Researcher: Which surface does the binder cover on this target, a DUF4393 domain-containing protein from Alteromonadales? I have the two starting sequences.
Target: MTKDLEQKKIDYAVSAAKGIIGAIPAIGPIFAEIIGEIVPNQRVDRIVAVLTELDKRLTATEKASLTSNKYALSLFEDGMYQAARSLSEERNKYIAIFLKGCASLEEDKFSIKKKLFFILEDLTDLDIEILLGMEHRSGHIRYKLTPRSVTYGEYNRLDELQKFEYDSAKEAWDLHLSTLQRHGLIEPEYEQLDEREPNRHLDEKTGMPRIIDYNVTSLGKVFIRSIGHEIWKLR
Starting minibinder: KTAAEYKEKIEILTEELEEVEEKIKNGEGDEEELIDLRNFLLEEISMAEDRKKYAAIREYRAARGGSGDDDPAELAAVLAE

Predicted complex (target, then binder):
């Protein structure tokens, strides 16, 4: 019966995952038990990758106290779910670094750390690259990530398919920006209004002053540090 | 961003521009892409300089308590940085 075969495959996969994860020193046995209850059919190799990175970063004191810290364990559990869905080595490192920062988590910091970790899950790798490019002010990274702009004349010479593709690329770029802004990681910087030209700088679609830049917020800088990246320092 | 932050951004962009111009001069890489990147960097620098100017004016006025007429000589000195 096919249901019996699928259950046997699930039981074998869970047992193999427990064995592999349990072999990771100190933290492996803790998460081997968690995996059996939460992620019975997940890609174990991705979870092992994150746990291996995390093991390198945890101190002996953090490892020894982890089983008694329900706040840290709650986020580590969330981290195993994120790890199972990870598509990149860089994201594996982000998860591990974030969880390392939560190893001594106390009740009063739990809510904000949980929210920041959900933000990490909601952002694509490209969203994070855009955020980092804004913080580090790299022009060549922004050029690589930003859709090519065309002049009014160039746009008008495009055929209908080309216009659709151009508009779609600009809209996708705007979606990345709105995602970062919705999470409070960036905020728009508006053009300063000159009393001599009060309404000439307003955007026709929004009625707001023209956006001249985006700035990474304090929350955005906390998020960037939480995944192991440096924030910009004034010289 | 503060005027100091825009100044730093301009310095980074200017360094990137100089690297791109050197590659174009030496014929390294895809010339069409490098010229497009150069033009992008030139526009970014121009916009950052304008934004630095407005930030410097804002900061000068705030340091004086946000009132009174601008002193043209003081303002010119601020903008020369």
């Amino acid at each position: 019966m096919t249901k019996d075969l699928e259950q046997k495959k699930i039981d074998y996969a869970v047992s193999a995952a427990k064995g592999i994860i349990g072999a990771i020193p100190a933290i492996g046995p803790i998460f081997a038990e968690i995996i059996g209850e939460i992620v019975p059919n997940q890609r174990v190799d991705r979870i092992v990758a994150v746990l291996t990175e995390l093991d390198k970063r945890l101190t002996a004191t953090e490892k020894a106290s982890l089983t008694s810290n329900k706040y840290a364990l709650s986020l580590f559990e969330d981290g195993m779910y994120q790890a199972a869905r990870s598509l990149s080595e860089e994201r594996n490192k982000y998860i591990a670094i974030f969880l390392k920062g939560c190893a001594s988590l106390e009740e009063d910091k739990f809510s904000i750390k949980k929210k920041l970790f959900f933000i990490l899950e909601d952002l694509t790798d490209l969203d994070i690259e855009i955020l980092l490019g804004m913080e580090h002010r790299s022009g060549h990274i922004r050029y690589k990530l930003t859709p090519r702009s065309v002049t009014y004349g160039e746009y008008n010479r495009l055929d209908e398919l080309q216009k659709f593709e151009y508009d779609s690329a600009k809209e996708a770029w705007d979606l990345h920006l709105s995602t970062l802004q919705r999470h409070g990681l960036i905020e728009p910087e508006y053009e300063q209004l000159d009393e001599r030209e009060p309404n000439r700088h307003l955007d026709e679609k929004t009625g707001m002053p023209r956006i001249i830049d985006y700035n990474v917020t304090s929350l955005g800088k906390v998020f960037i540090r939480s995944i192991g990246h440096e924030i910009w320092k004034l010289r | 961003k503060t005027a100091a932050e825009y100044k730093e951004k301009i310095e980074i962009l200017t360094e990137e521009l100089e690297e791109v111009e050197e590659k174009i001069k030496n014929g390294e890489g895809d010339e069409e892409e490098l010229i497009d990147l150069r033009n992008f960097l030139l526009e970014e620098i121009s916009m950052a300089e304008d934004r630095k100017k407005y930030a410097a004016i804002r900061e000068y006025r705030a340091a004086r308590g946000g009132s009174g007429d601008d002193d043209p000589a003081e303002l010119a000195a601020v903008l020369a940085e």

Modeller: It covers a patch built from helices, strands and loops. Arginines dominate it (R137, R142, R148, R196, R200, R235), with acidic E189 and D213 to one side and H140, Y143, W232 and L234 offering rings and greasy surface. The binder lays two helices across it. Binder numbering stops at 81, so any higher number is the target's. Structures and binding changes alike are computed: a model predicts each interface and scores it, and nothing here is measured.

Researcher: Take the starting design as the template. Position 16 is in helix 1. What does E16S do?

Modeller: It is far inferior by the score, so the template keeps E16. That glutamate hydrogen-bonds to S138, H140 and the backbone of G139, and packs on S138 and G139. With serine the model finds no pose it trusts, so there are no new contacts to compare. A likely reason is that serine is too short, and uncharged, to replace glutamate here.

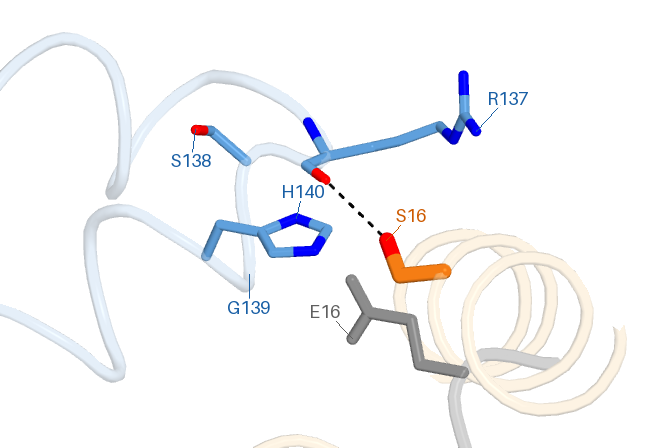
E16S in close-up: old side chain gray, new one orange, and the target's R137, S138, G139 and H140 blue. In every panel, a dashed line is a polar contact in that particular model; the text goes by what most predictions agree on, which may be fewer bonds.

Researcher: Next, helix 2. What about E33S?

Modeller: The prediction puts it level with the template, which stays unchanged. E33 only grazes Y143, and S33 does the same. The position probably sits too far out for its charge to matter much.

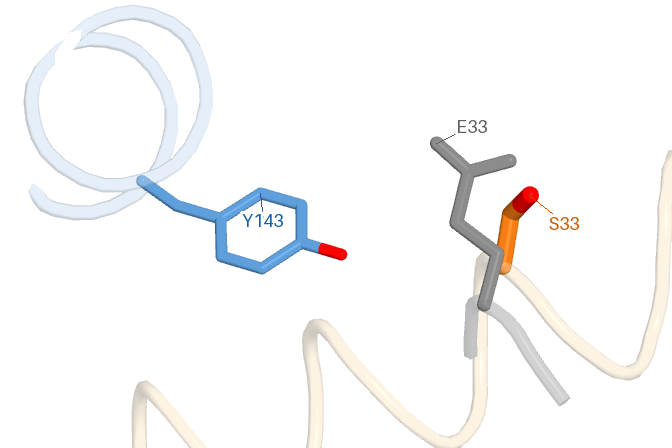
E33S in close-up, with the target's Y143.

Researcher: Now a double variant: E16Q in helix 1 with R51D in helix 2.

Modeller: It comes out behind in the prediction, and neither substitution is kept. In the template, E16 holds the S138 to H140 stretch, while R51 packs on I212 and hydrogen-bonds to its backbone. Neither new side chain is placed reliably. R51D reverses a charge close to the target's acidic D213, which may hurt, but the pair can't be separated.

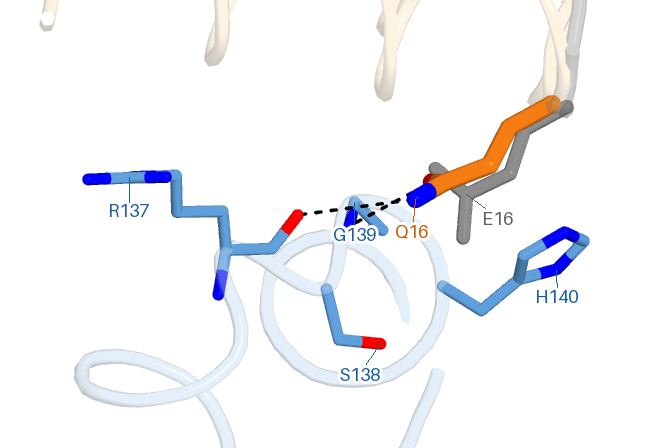
E16Q in close-up, with the target's R137, S138, G139 and H140.

Researcher: And L13K in helix 1 together with F40N in helix 2?

Modeller: The predicted effect is strongly negative, so L13 and F40 remain. L13 makes only light contact with R137 and G139, whereas F40 packs on R142 and Y143. The variant has no dependable pose. Asparagine has no aromatic ring to lay against Y143, a plausible part of the loss, though L13K may contribute.

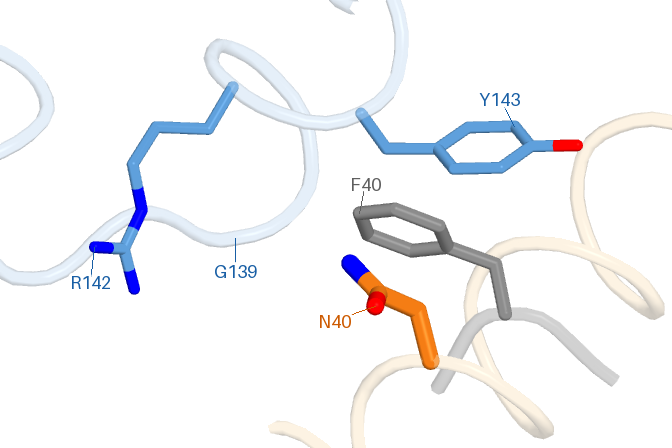
F40N in close-up, with the target's G139, R142 and Y143.

Researcher: Position 40 again, this time F40Y alone.

Modeller: This one is superior by the score, and Y40 enters the template. The new ring still packs on Y143, though its packing on R142 is no longer seen. Elsewhere K1 gains a salt bridge with E189, while E44 loses one with R142 and R51 loses its hydrogen bond to the I212 backbone. Tyrosine keeps the aromatic ring and adds a polar group, which may suit this mixed surface. The contact list alone, with its losses, doesn't account for the gain.

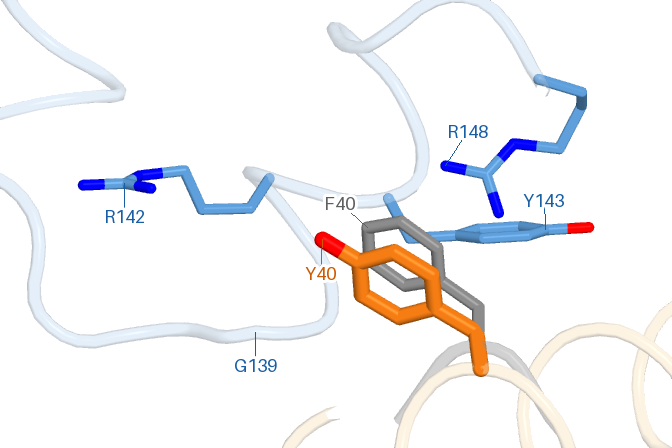
F40Y in close-up, with the target's G139, R142, Y143 and R148.

Researcher: Y6 lies near the start of helix 1. What does Y6L do?

Modeller: By the score there is nothing to choose between them, and the template keeps Y6. The tyrosine's hydrogen bond to E189 goes, and L6 finds no lasting partner. K1 also loses its contacts with E189, but K9 now packs on W232 and R51 on E189. Those shifts may offset one another.

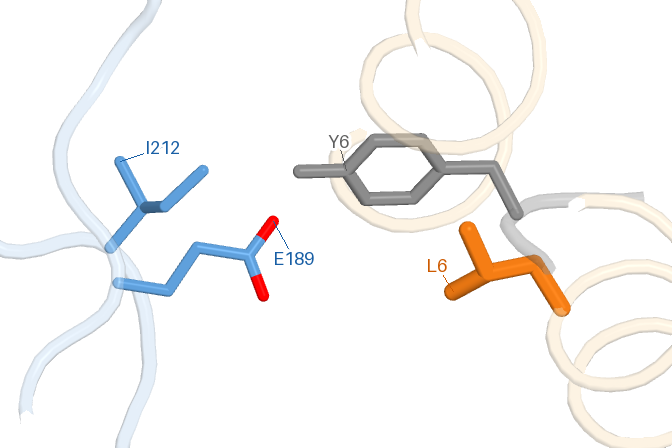
Y6L in close-up, with the target's E189 and I212.

Researcher: Two changes within helix 1, then: E8P and L13A.

Modeller: The pair comes out behind in the prediction and is dropped. E8 has a salt bridge with R137 and packs on L234; P8 packs on W232 instead. L13 only brushes G139, and A13 has no steady contact. E44 regains its salt bridge with R142, yet the result is still worse. Proline is a poor fit inside a helix, which could explain it, but L13A isn't tested apart.

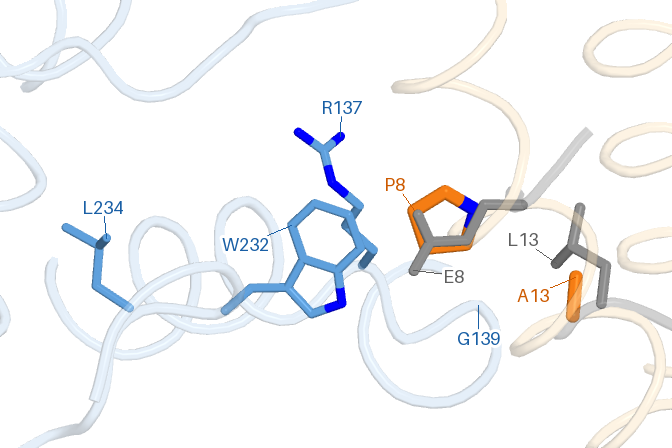
E8P and L13A in close-up, with the target's R137, G139, W232 and L234.

Researcher: What if K9E in helix 1 is paired with L37K in helix 2?

Modeller: The predicted effect is positive, and both substitutions join the template. K9 scarcely reaches D213, whereas E9 packs on R137 and forms a salt bridge with R142, at the price of sitting near the like-charged D213. L37 packs on H140 and Y143; K37 keeps only Y143. K1 loses its salt bridge with E189, while Y6 gains a hydrogen bond to D213. A negative charge beside two arginines is a sensible reason for the gain, but the two edits share the credit.

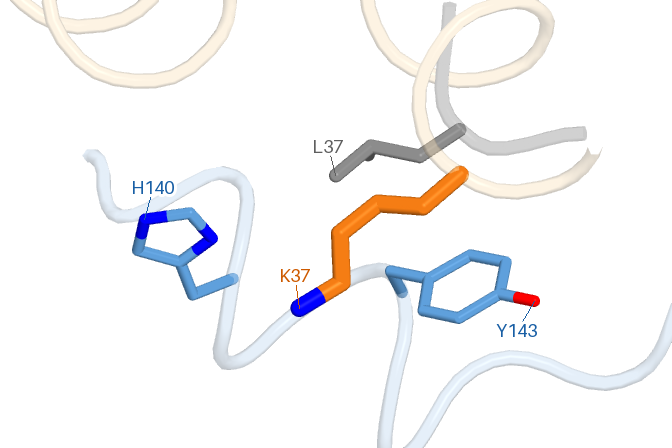
L37K in close-up, with the target's H140 and Y143.

Researcher: Helix 1 again: A4L with E16D.

Modeller: The variant is superior by the score, so L4 and D16 become part of the template. Position 4 packs on L234 before and after, now with a larger greasy side chain. D16 gives up S138 but still hydrogen-bonds to H140 and the G139 backbone, and K1 now packs on N215. More hydrophobic surface against L234 may help; which edit matters more is unresolved.

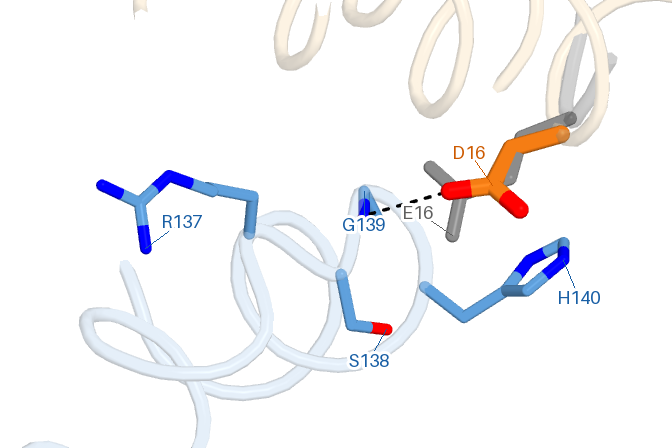
E16D in close-up, with the target's R137, S138, G139 and H140.

Researcher: Now helix 2, with K37W and R51K.

Modeller: It falls far behind in the prediction, and K37 and R51 stay. K37 hydrogen-bonds to H140 and packs on H140 and Y143; W37 keeps the packing without the hydrogen bond. K51 makes a salt bridge with D213 but loses R51's packing on I212 and hydrogen bond to its backbone. Y6 also loses its hydrogen bond to E189. The lost polar contacts may outweigh the extra ring, though neither edit can be blamed alone.

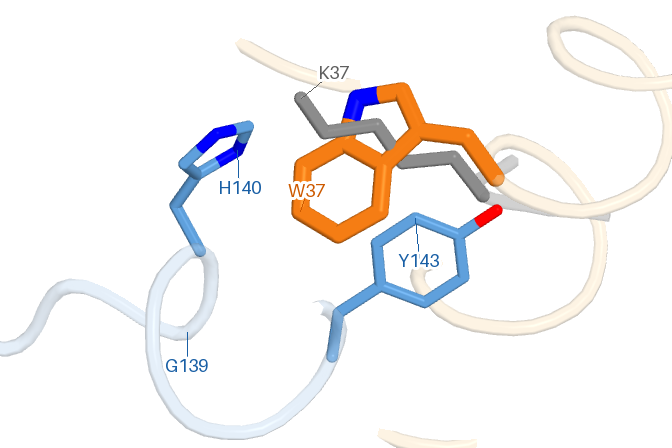
K37W in close-up, with the target's G139, H140 and Y143.

Researcher: E8V with L13Y, both in helix 1?

Modeller: That pair is inferior by the score, so the template is unchanged. E8 packs on W232, L234 and R235, but V8 reaches only W232. Y13 actually gains, packing on G139 and R142 and hydrogen-bonding to R142. Against that, K1 and Y6 lose hydrogen bonds to E189 and D213. Valine removes a negative charge near R235, which may count against it; the new tyrosine contacts don't make up the difference.

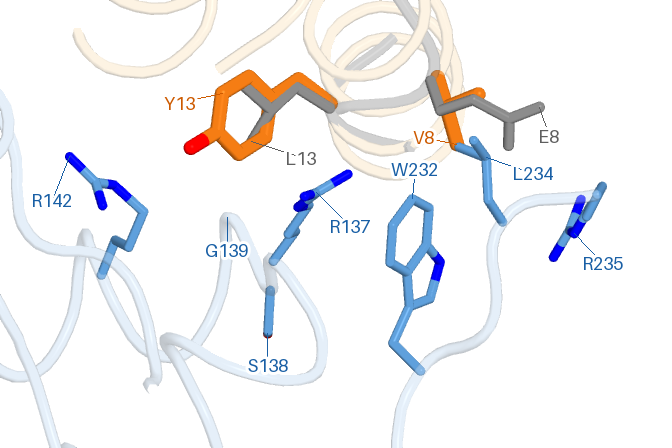
E8V and L13Y in close-up, with the target's R137, S138, G139, R142, W232, L234 and R235.

Researcher: What does E81A do, at the very end of the chain?

Modeller: No real change is predicted, and E81 stays. Neither side chain has a steady contact with the target, which fits the flat result.

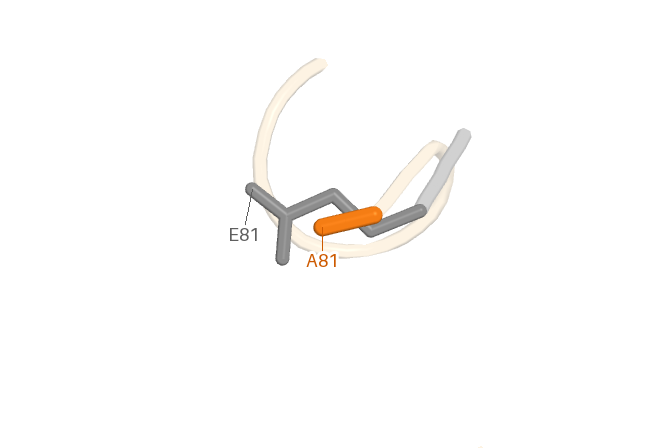
E81A in close-up; no target residue is close enough to be drawn.

Researcher: Back to position 40, with Y40L.

Modeller: The predicted effect is strongly negative, and Y40 is retained. Y40 packs on R142 and Y143, while L40 has no pose the model trusts. Leucine is greasy but not aromatic, so the ring itself seems to be what this spot needs.

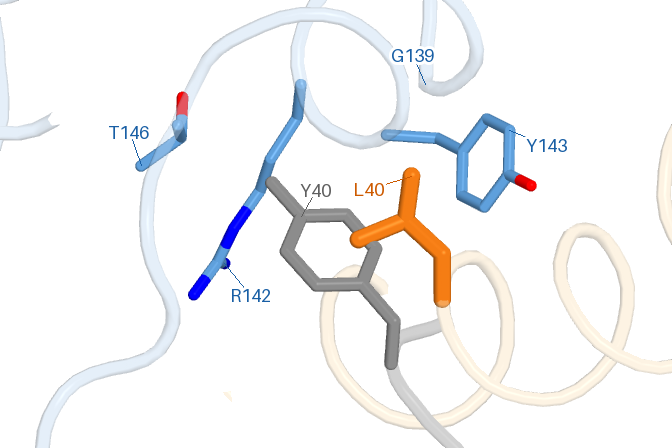
Y40L in close-up, with the target's G139, R142, Y143 and T146.

Researcher: And if both neighbouring glutamates in helix 1 go, as E8A and E9A?

Modeller: The variant is far inferior by the score, and both glutamates stay. A8 keeps W232 but loses L234 and R235. A9 loses the salt bridge with R142 and only skims R137. Removing two negative charges beside arginines is the probable reason, although the edits aren't separated.

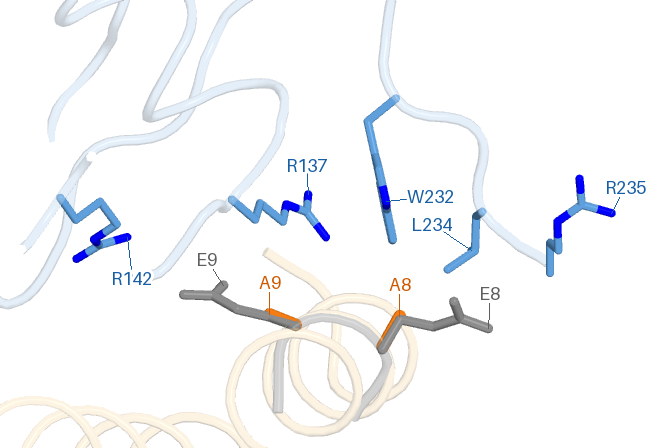
E8A and E9A in close-up, with the target's R137, R142, W232, L234 and R235.

Researcher: How about D16L in helix 1 with Y54E in helix 2?

Modeller: It lands far behind in the prediction, leaving D16 and Y54 in place. D16 hydrogen-bonds to H140 and the G139 backbone; Y54 packs on and hydrogen-bonds to R200. Neither replacement is placed with confidence. Leucine can't make D16's side-chain hydrogen bonds, a likely cost, but the share due to Y54E is unknown.

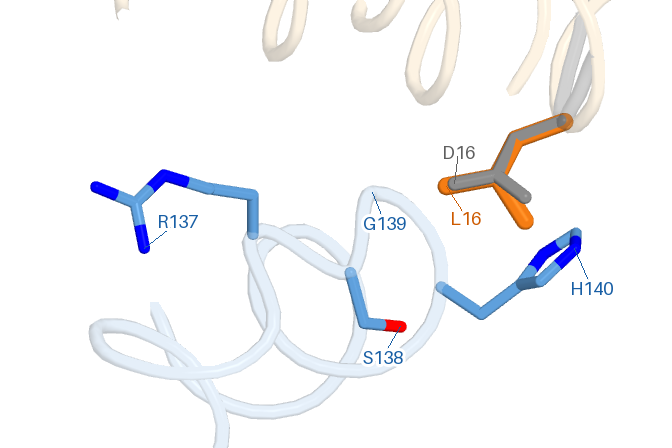
D16L in close-up, the variant laid onto the earlier design's pose, with the target's R137, S138, G139 and H140.

Researcher: E19H in helix 1 and K37R in helix 2, together?

Modeller: The predicted effect is negative, and neither is adopted. E19 hydrogen-bonds to H140, which H19 hardly meets. R37 keeps the hydrogen bond to H140 and the packing on Y143 but no longer packs on H140. D16 loses its own hydrogen bond to H140 too. The weakened hold on H140 is a reasonable explanation for the pair.

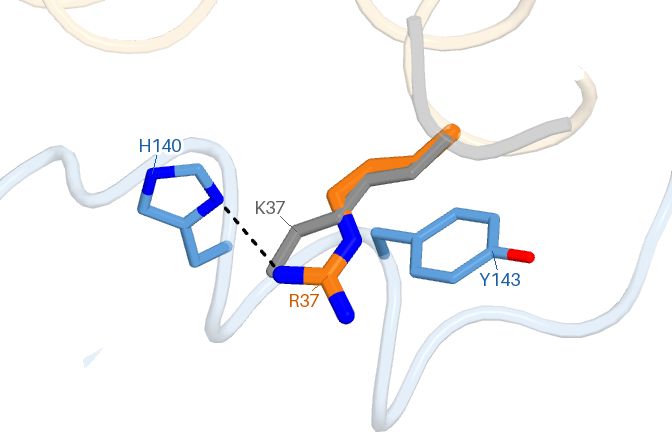
K37R in close-up, with the target's H140 and Y143.

Researcher: Then L13E with D16S, both in helix 1.

Modeller: It is far inferior by the score, and the template holds. L13 lightly touches R137, G139 and R142, and D16 has its two hydrogen bonds. Neither new side chain has a reliable pose. Serine loses the negative charge at 16, a probable cost, with L13E's part unclear.

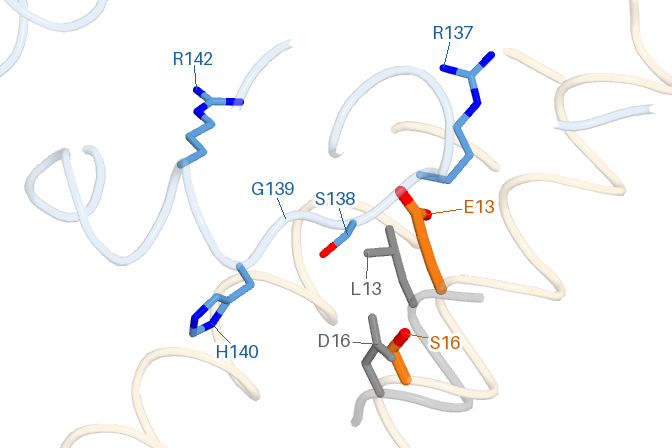
L13E and D16S in close-up, with the target's R137, S138, G139, H140 and R142.

Researcher: What about D70E, out in a loop?

Modeller: It scores about the same, so D70 stays. D70 has a salt bridge with R196, and E70 has no steady contact, although the charge is unchanged. That salt bridge seems to add little to predicted binding.

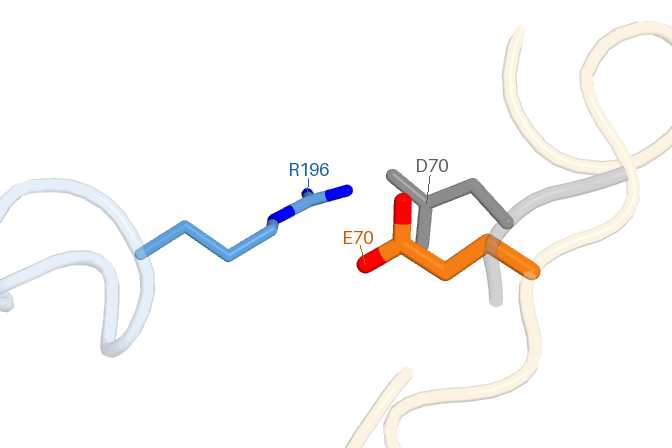
D70E in close-up, with the target's R196.

Researcher: So which design is best overall?

Modeller: The template with A4L, K9E, E16D, L37K and F40Y, which is far superior to the starting design by the score.
Best design: KTALEYKEEIEILTEDLEEVEEKIKNGEGDEEELIDKRNYLLEEISMAEDRKKYAAIREYRAARGGSGDDDPAELAAVLAE

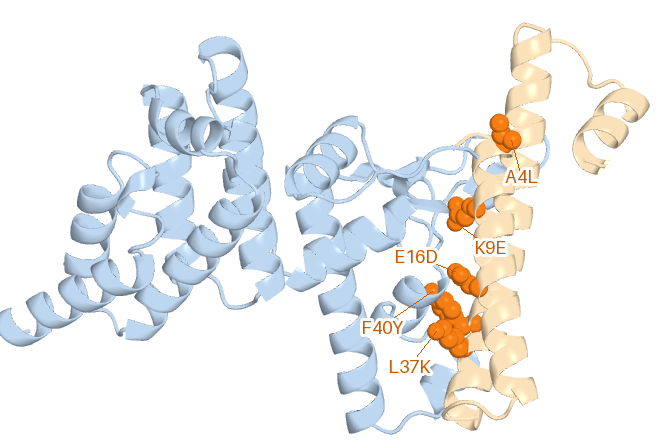
The whole complex, target pale blue and binder pale orange, with the side chains that differ from the start as orange spheres.

Researcher: What does this target want from a binder?

Modeller: The predictions favor an aromatic side chain at position 40, against Y143 and R142. Tyrosine beats phenylalanine there, and leucine alone is much worse. At 16 they favor a short acidic side chain that holds H140 and the G139 backbone; serine fails alone, while glutamine and leucine fail only in pairs. Glutamates at 8 and 9 suit the arginine-rich side, and leucine at 4 suits L234, though all of that evidence comes from paired edits. So does the case for lysine at 37, near H140 and Y143, and arginine at 51, by I212. L13 is best left alone, since every pair that changes it does worse, even when tyrosine adds contacts. Avoid stripping negative charge from helix 1 where it faces arginines, and don't count contacts as proof: Y6L and D70E each lose one at no predicted cost. Positions 33 and 81 look free to vary.